Student: Which surface of the target, a polynucleotide kinase PNKP phosphatase domain-containing protein, does this 94-residue minibinder cover?

The target is MDIIFDIDGTLMDIEHRKKFVEQKPKDWNSFREMTSEDTPNLDVFAVAIALQKAGNRILIASGRNKSQRPITLKQLMGQGLVFQEIYLRSDNDYRPDYELKSGMLDQMLEAGYNPTLVFDDRTSVVDMWRSRGLRAVQVAPGDF

The starting binder is DAYYIFEFRLKDGDRLRVEVVVDDDDDDDDDDDDEPLDIFIFIKDPKAGEVIAKVLNLDVKKDEDESFKETVARIVAKLFEELGIDPVEIKVIN

Predicted structure:
């Protein structure tokens, strides 16, 4: 089956860089530049890898910008995760994550995928996945 | 890190997108040019939907005149020999 994984807060721990968008004024440039310092959530990666090795197709849906694709590929492949497709935010797309990822689901369906299970951490996005008929596993408390 | 995108056209009209991330996070205390490079290669076969993701740790020997671009070109050539790929056209995206 086709299974969706989120990155930030799901596969990767981003706590160290949240301060840049919790301050005023928000420092989005530093927030994105510090992506290289993210650490993997090895337990979530182990689940994704086990599912892939069991014959499922892994799809990545993330709010990260497309300009961050190289560091993102390095982080995912560096943990040994093989995935079928990765969906990222166009750098000029400022929609909230739930709206962005609902559009990514449309792209997956148009490409012939049929995802039914998703791992994500943000409550608003988890609610969106469920409203689209997917079984969402919320891997950590969402944004509070 | 260095990032390269290639698009290869095969004899049957299929296209391969090859993305290469070269991790040169090198601790230069000893000034050793023969340090292994971690190479992350992502290839998607659009015809079969098969994904080839490859992580290579290569002990790459450089001439003094060789750039990272030249090193990547040698690595891509080695990869094509391993995969039996014979492209008819190469397009550099970046």

Tutor: It covers a helix running through target Arg69, Pro70, Leu73, Lys74 and Met77, then the loop around Phe83 and Gln84, which leads into a strand at Glu85. The binder meets this surface mainly with its strands. Every structure and binding effect here is computed, not measured. We compare each mutant with the reference, the best design so far.

Student: Would ordering Lys44→Val be expected to give me a better binder?

Tutor: No, a far worse one is predicted. Binder Lys44, on the third strand, forms a salt bridge with target Glu85. Valine is short and uncharged, and the mutant cannot be placed confidently, which suggests that this charge pair anchors the binder.

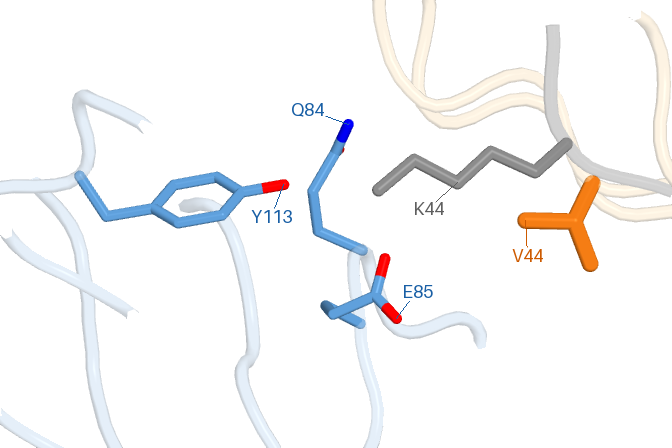
Lys44→Val near target Gln84, Glu85 and Tyr113, with the old side chain gray, the new one orange and target residues blue. Dashes in these pictures mark polar contacts in a single prediction; some don't hold up in repeat predictions, and the text doesn't count them.

Student: Is the binder predicted to bind better with Phe40→Ile?

Tutor: No, worse. Binder Phe40, also on the third strand, lies against target Lys74, Met77 and Gly78. With isoleucine the binding pose becomes uncertain. A branched side chain probably cannot cover that stretch of helix as a flat ring does.

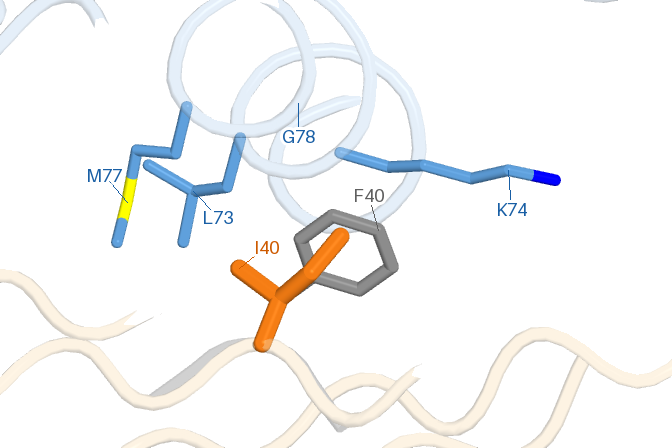
Phe40→Ile beside target Leu73, Lys74, Met77 and Gly78.

Student: How does predicted binding shift, if at all, with Asp1→Trp and Glu19→Gln?

Tutor: Sharply downward. Binder Asp1, at the chain's tip, pairs with target Lys74, while Glu19, on the second strand, pairs with target Arg69 and rests against Leu73. Both negative charges go and no reliable pose emerges, so neither mutation can be blamed alone.

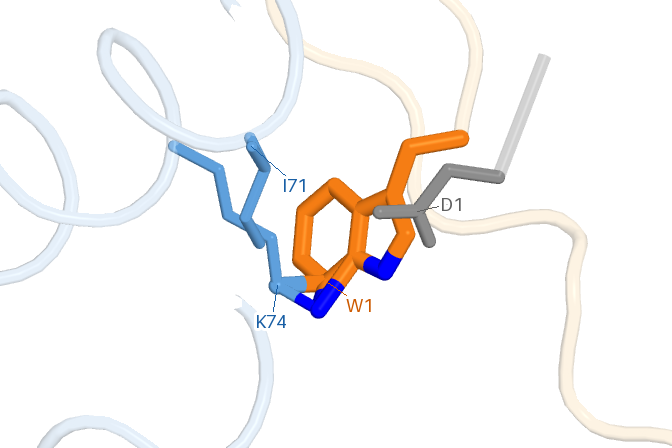
Asp1→Trp near target Ile71 and Lys74.

Student: Does Phe42→Arg strengthen the modelled hold on the target?

Tutor: Yes, it does. Binder Phe42, on the third strand, touches target Met77 and Phe83. Arginine keeps those contacts and adds hydrogen bonds to the backbone of Phe83 and Gln84. These apparently outweigh having its positive charge near target Arg69. This mutant becomes the reference.

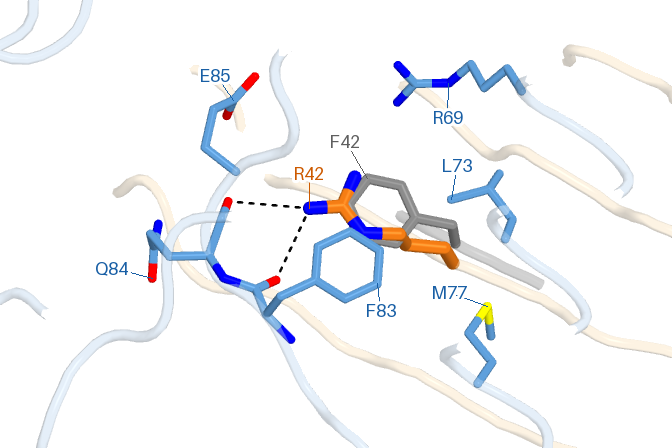
Phe42→Arg among target Arg69, Leu73, Met77, Phe83, Gln84 and Glu85.

Student: Should I expect a better binder if I order Glu19→Pro with Lys44→Gln?

Tutor: No, expect a far worse one. The salt bridges to target Arg69 and Glu85 both depend on the charges removed, and Lys44 also hydrogen-bonds to the Gln84 backbone in the reference. Proline may additionally distort the binder's strand. No dependable pose remains to separate these effects.

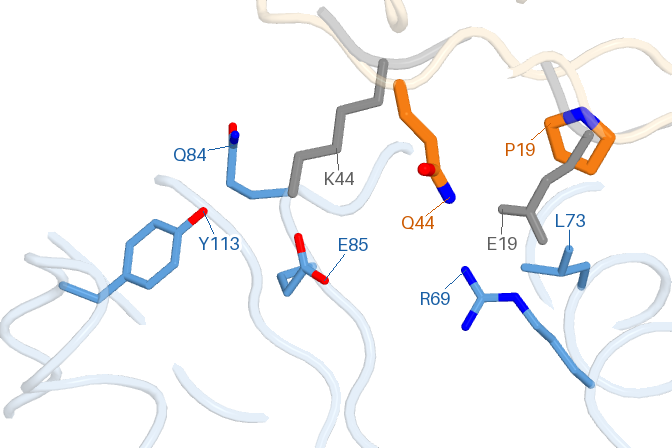
Lys44→Gln and Glu19→Pro laid onto the earlier design's pose, with target Arg69, Leu73, Gln84, Glu85 and Tyr113.

Student: Does the binder bind better in the predictions with Asp1→Met?

Tutor: Yes, better. The binder's first residue gives up its salt bridge with target Lys74 and settles against Pro70 and Ile71. A flexible, nonpolar side chain seems to suit that end of the helix, and binder Asp23 is still available to pair with Lys74. Met1 joins the reference.

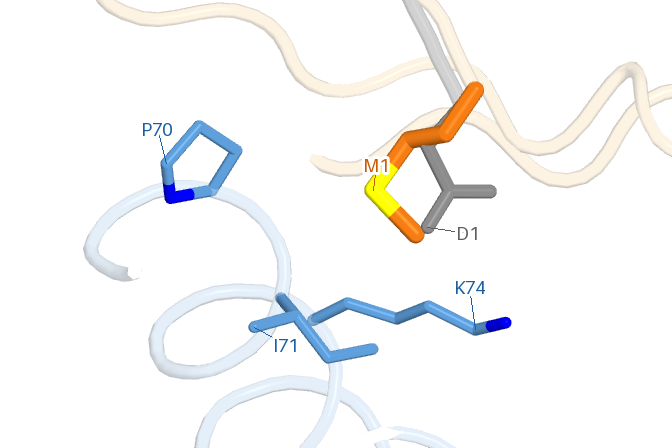
Asp1→Met beside target Pro70, Ile71 and Lys74.

Student: Which way does computed binding move with Val55→Ile and Phe80→Ala?

Tutor: Upward, though the contacts don't explain why. On the binder's fourth strand, Val55 rests on target Met77, whereas isoleucine only grazes Met77 and Gly78. Binder Phe40 also loses touch with Gly78. Position 80, in the binder's helix, has no lasting target contact either way. Both mutations carry forward, with the credit unassigned.

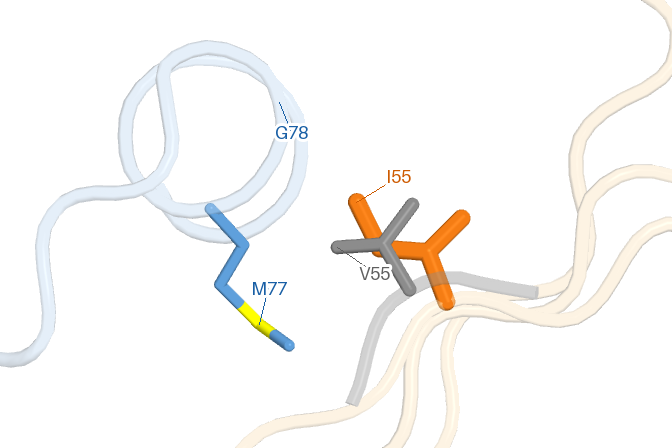
Val55→Ile near target Met77 and Gly78.

Student: Is Tyr3→Trp predicted to tighten the binder's grip?

Tutor: No, to weaken it greatly. Binder Tyr3, on the first strand, sits against target Pro70 and, in this reference, hydrogen-bonds to Arg69. Tryptophan touches both but loses the hydrogen bond. That loss, or the bulkier ring, may be responsible.

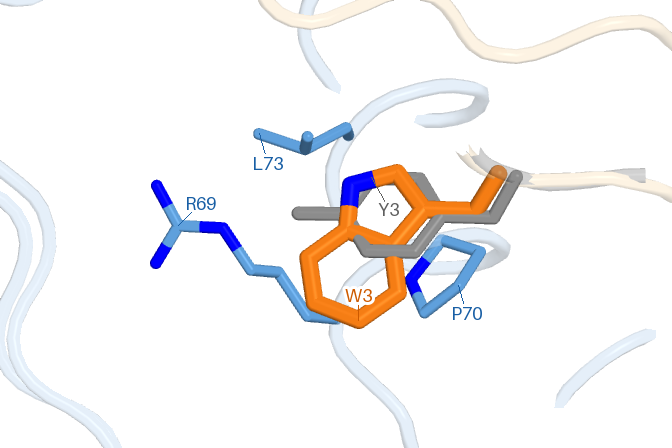
Tyr3→Trp beside target Arg69, Pro70 and Leu73.

Student: Would Phe40→Tyr with Ala53→Gln give me a better binder, going by the predictions?

Tutor: Yes, a better one. Binder Tyr40 covers target Lys74 and Met77 just as phenylalanine does. On the fourth strand, Ala53 only brushes target Met77 and Val82, but glutamine lies against Met77, Val82 and Phe83 and hydrogen-bonds to the backbone of Leu81 and Phe83. Binder Val51 loses its contact with Val82. Glutamine looks the likelier contributor, but the mutations arrive together, and both enter the reference.

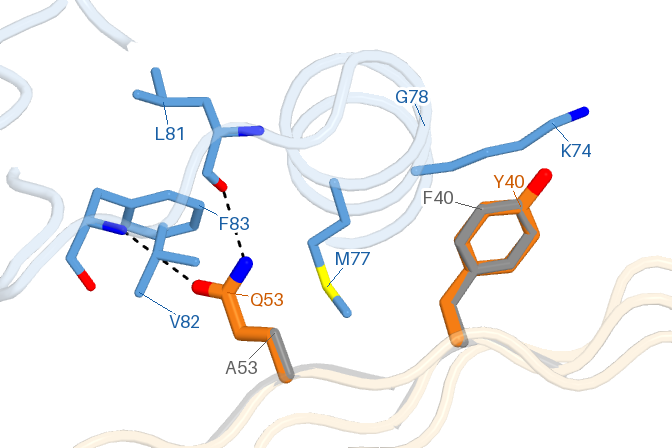
Ala53→Gln and Phe40→Tyr with target Lys74, Met77, Gly78, Leu81, Val82 and Phe83.

Student: Is binding expected to improve with Glu19→Gln and Tyr40→Phe?

Tutor: No, it is predicted to be far worse. Binder Gln19 keeps neither the salt bridge to target Arg69 nor the contact with Leu73, while Phe40 retains tyrosine's contacts. Binder Tyr3 and Val51 gain contacts, and Arg42 no longer sits near Arg69, without rescuing the mutant. Since phenylalanine serves in earlier references, I suspect the missing charge at 19.

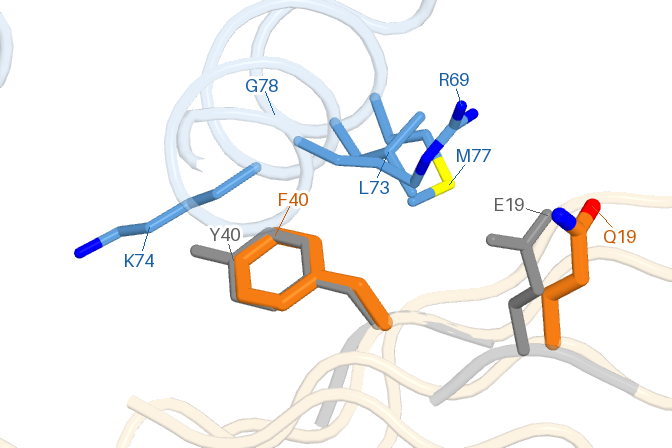
Tyr40→Phe and Glu19→Gln with target Arg69, Leu73, Lys74, Met77 and Gly78.

Student: Can you tell me how predicted binding shifts with Glu7→Leu?

Tutor: It doesn't shift appreciably. Position 7 is on the binder's first strand, but neither side chain steadily touches the target. The reference stands.

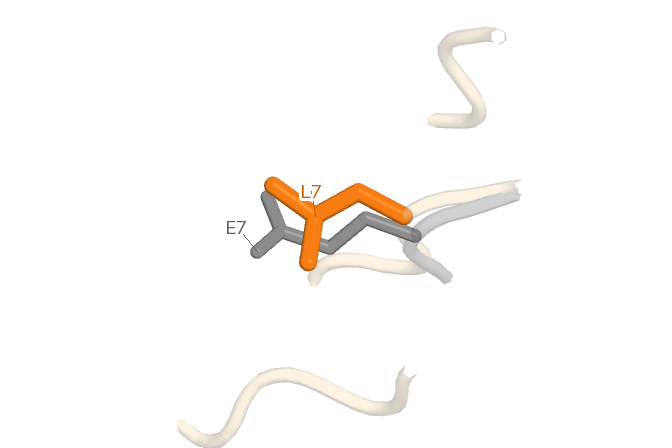
Glu7→Leu, with no target residue close enough to draw.

Student: Do Asp45→Asn and Thr71→Ser strengthen the computed hold?

Tutor: No, it stays roughly where it is. Binder positions 45, on the third strand, and 71, in the helix, do not engage the target before or after. These conservative mutations are not kept.

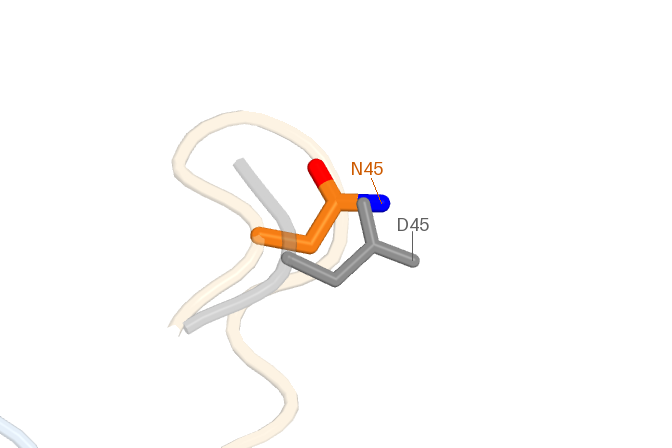
Asp45→Asn, with no target residue near enough to show.

Student: If I order Tyr3→Arg with Glu19→Lys, should I expect a better binder?

Tutor: No, a far worse one is predicted, with no trustworthy pose. The binder loses its ring against target Pro70 and its acidic partner for Arg69. Both replacements are positive, so repulsion from Arg69 is a plausible added cost.

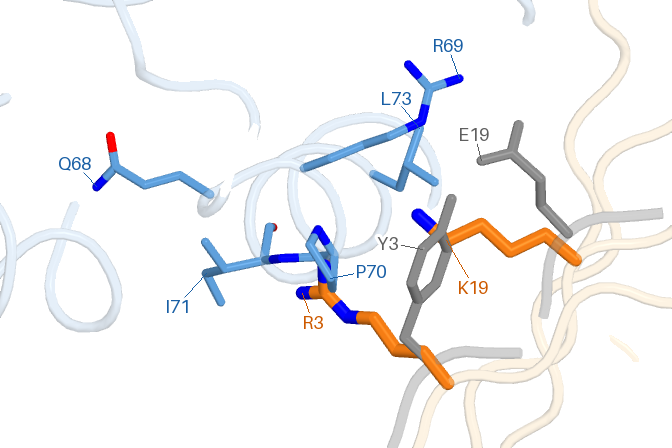
Tyr3→Arg and Glu19→Lys laid onto the earlier design's pose, with target Gln68, Arg69, Pro70, Ile71 and Leu73.

Student: Is modelled binding better with Leu37→Ala and Lys54→Arg?

Tutor: No, about the same. Binder position 37, on the third strand, makes no persistent target contact. At 54, on the fourth, either positive side chain merely skims target Met77. The reference is unchanged.

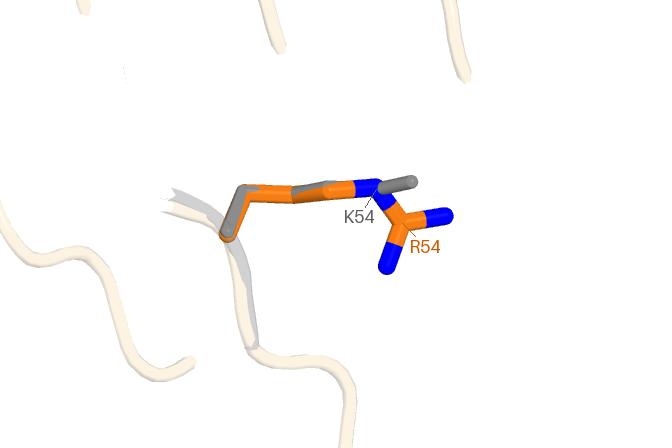
Lys54→Arg, with no target residue within drawing range.

Student: How does predicted binding respond to Asp26→Glu and Glu35→Val?

Tutor: It hardly moves. Neither binder loop position 26 nor strand position 35 holds onto the target, with the old side chains or the new. We keep the reference.

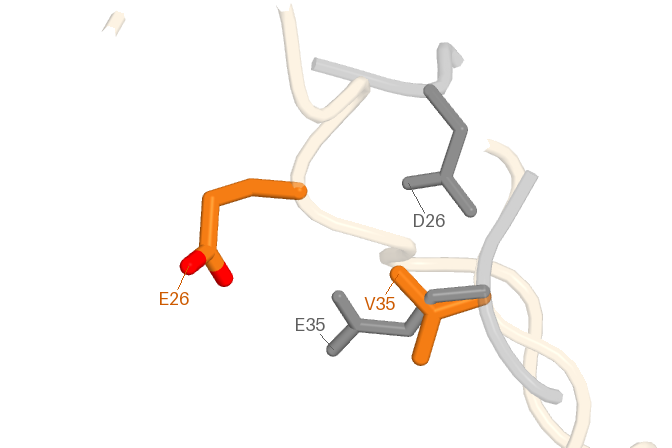
Asp26→Glu and Glu35→Val, with the old binder laid onto the new pose and no target residue close enough to draw.

Student: Are Tyr3→Phe and Gln53→Leu expected to strengthen the hold?

Tutor: No, predicted binding gets weaker. Binder Phe3 keeps target Pro70 and adds Leu73. Leu53 touches target Met77, Gly80 and Val82, but loses Phe83 and cannot make glutamine's hydrogen bonds to the loop backbone. Binder Tyr40 and Val51 gain contacts, while Val21 loses Leu73. The missing hydrogen bonds are a likely cause, though the mutation at 3 may contribute.

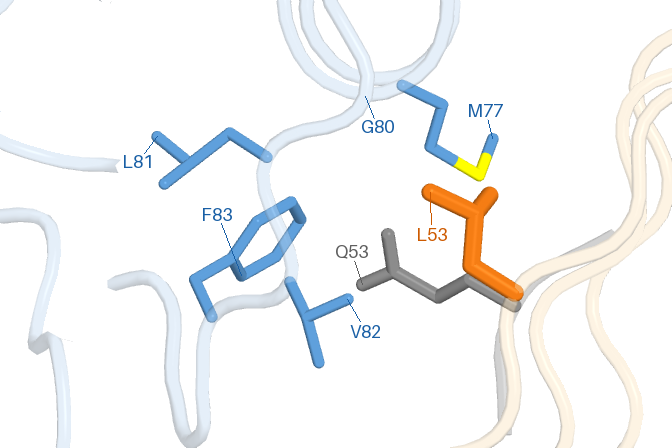
Gln53→Leu beside target Met77, Gly80, Leu81, Val82 and Phe83.

Student: Would ordering Asp23→Trp with Val51→Trp get me a better predicted binder?

Tutor: No, a far worse one. On the binder's second strand, Trp23 touches target Ile71 and Lys74 but gives up the salt bridge to Lys74. On the fourth, Trp51 keeps valine's contact with target Gln84 and adds a hydrogen bond to its backbone, yet binder Lys44 loses its pairing with Glu85. The added bulk apparently cannot repay the lost charge pairs.

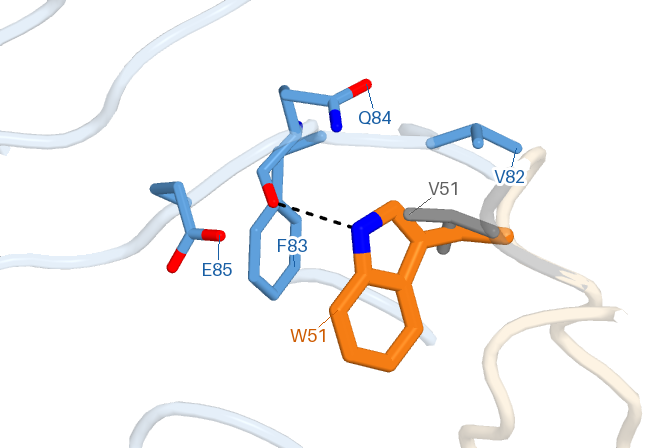
Val51→Trp near target Val82, Phe83, Gln84 and Glu85.

Student: Is the binder predicted to bind better with Arg42→Trp?

Tutor: No, worse. Tryptophan still touches target Met77 and Phe83 and removes the positive charge near Arg69, and binder Lys44 gains a hydrogen bond to target Tyr113. But arginine's hydrogen bonds to the Phe83 and Gln84 backbone disappear. Both aromatic residues fare worse than arginine here, which points to those bonds as its advantage.

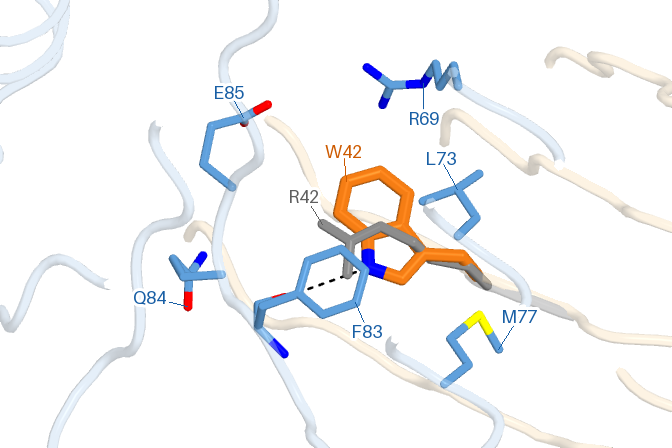
Arg42→Trp among target Arg69, Leu73, Met77, Phe83, Gln84 and Glu85.

Student: Which design comes out best overall?

Tutor: The reference carrying Asp1→Met, Phe40→Tyr, Phe42→Arg, Ala53→Gln, Val55→Ile and Phe80→Ala. It is predicted to bind far better than the starting design, with a confidently modelled interface.

Its sequence is MAYYIFEFRLKDGDRLRVEVVVDDDDDDDDDDDDEPLDIYIRIKDPKAGEVIQKILNLDVKKDEDESFKETVARIVAKLAEELGIDPVEIKVIN

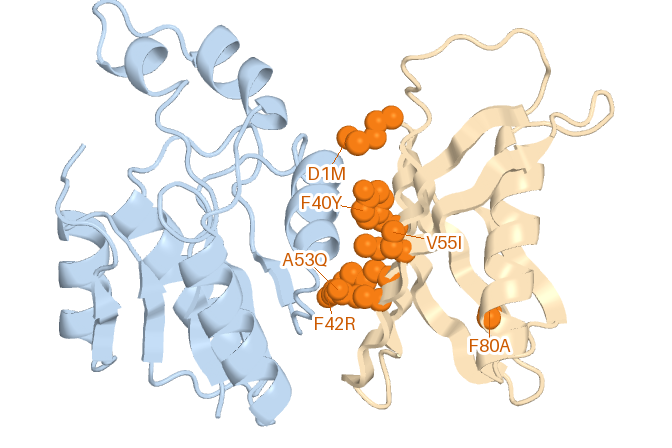
The whole final complex, with the target pale blue, the binder pale orange and side chains that differ from the start as orange spheres.

Student: So what does this target want from a binder?

Tutor: The predictions favor opposite charges for its charged residues: binder Glu19 for target Arg69, Asp23 for Lys74 and Lys44 for Glu85. Every mutant that disturbs one of these fares far worse, though only position 44 is changed alone.

Along the target helix, they favor nonpolar cover of the right shape: binder Met1 against Pro70 and Ile71, Tyr3 and Val21 against Pro70, and an aromatic ring at 40 over Lys74 and Met77. At the target loop, they favor long polar side chains, Arg42 and Gln53, that lie against Met77 and Phe83 while hydrogen-bonding to the backbone. Binder Gly49 and Val51 complete that edge at target Gln84.

They disfavor removing or reversing the paired charges, putting isoleucine at 40 or tryptophan at 3, and trading the backbone hydrogen bonds for purely hydrophobic contact. Mutations away from the interface mostly leave predicted binding unchanged.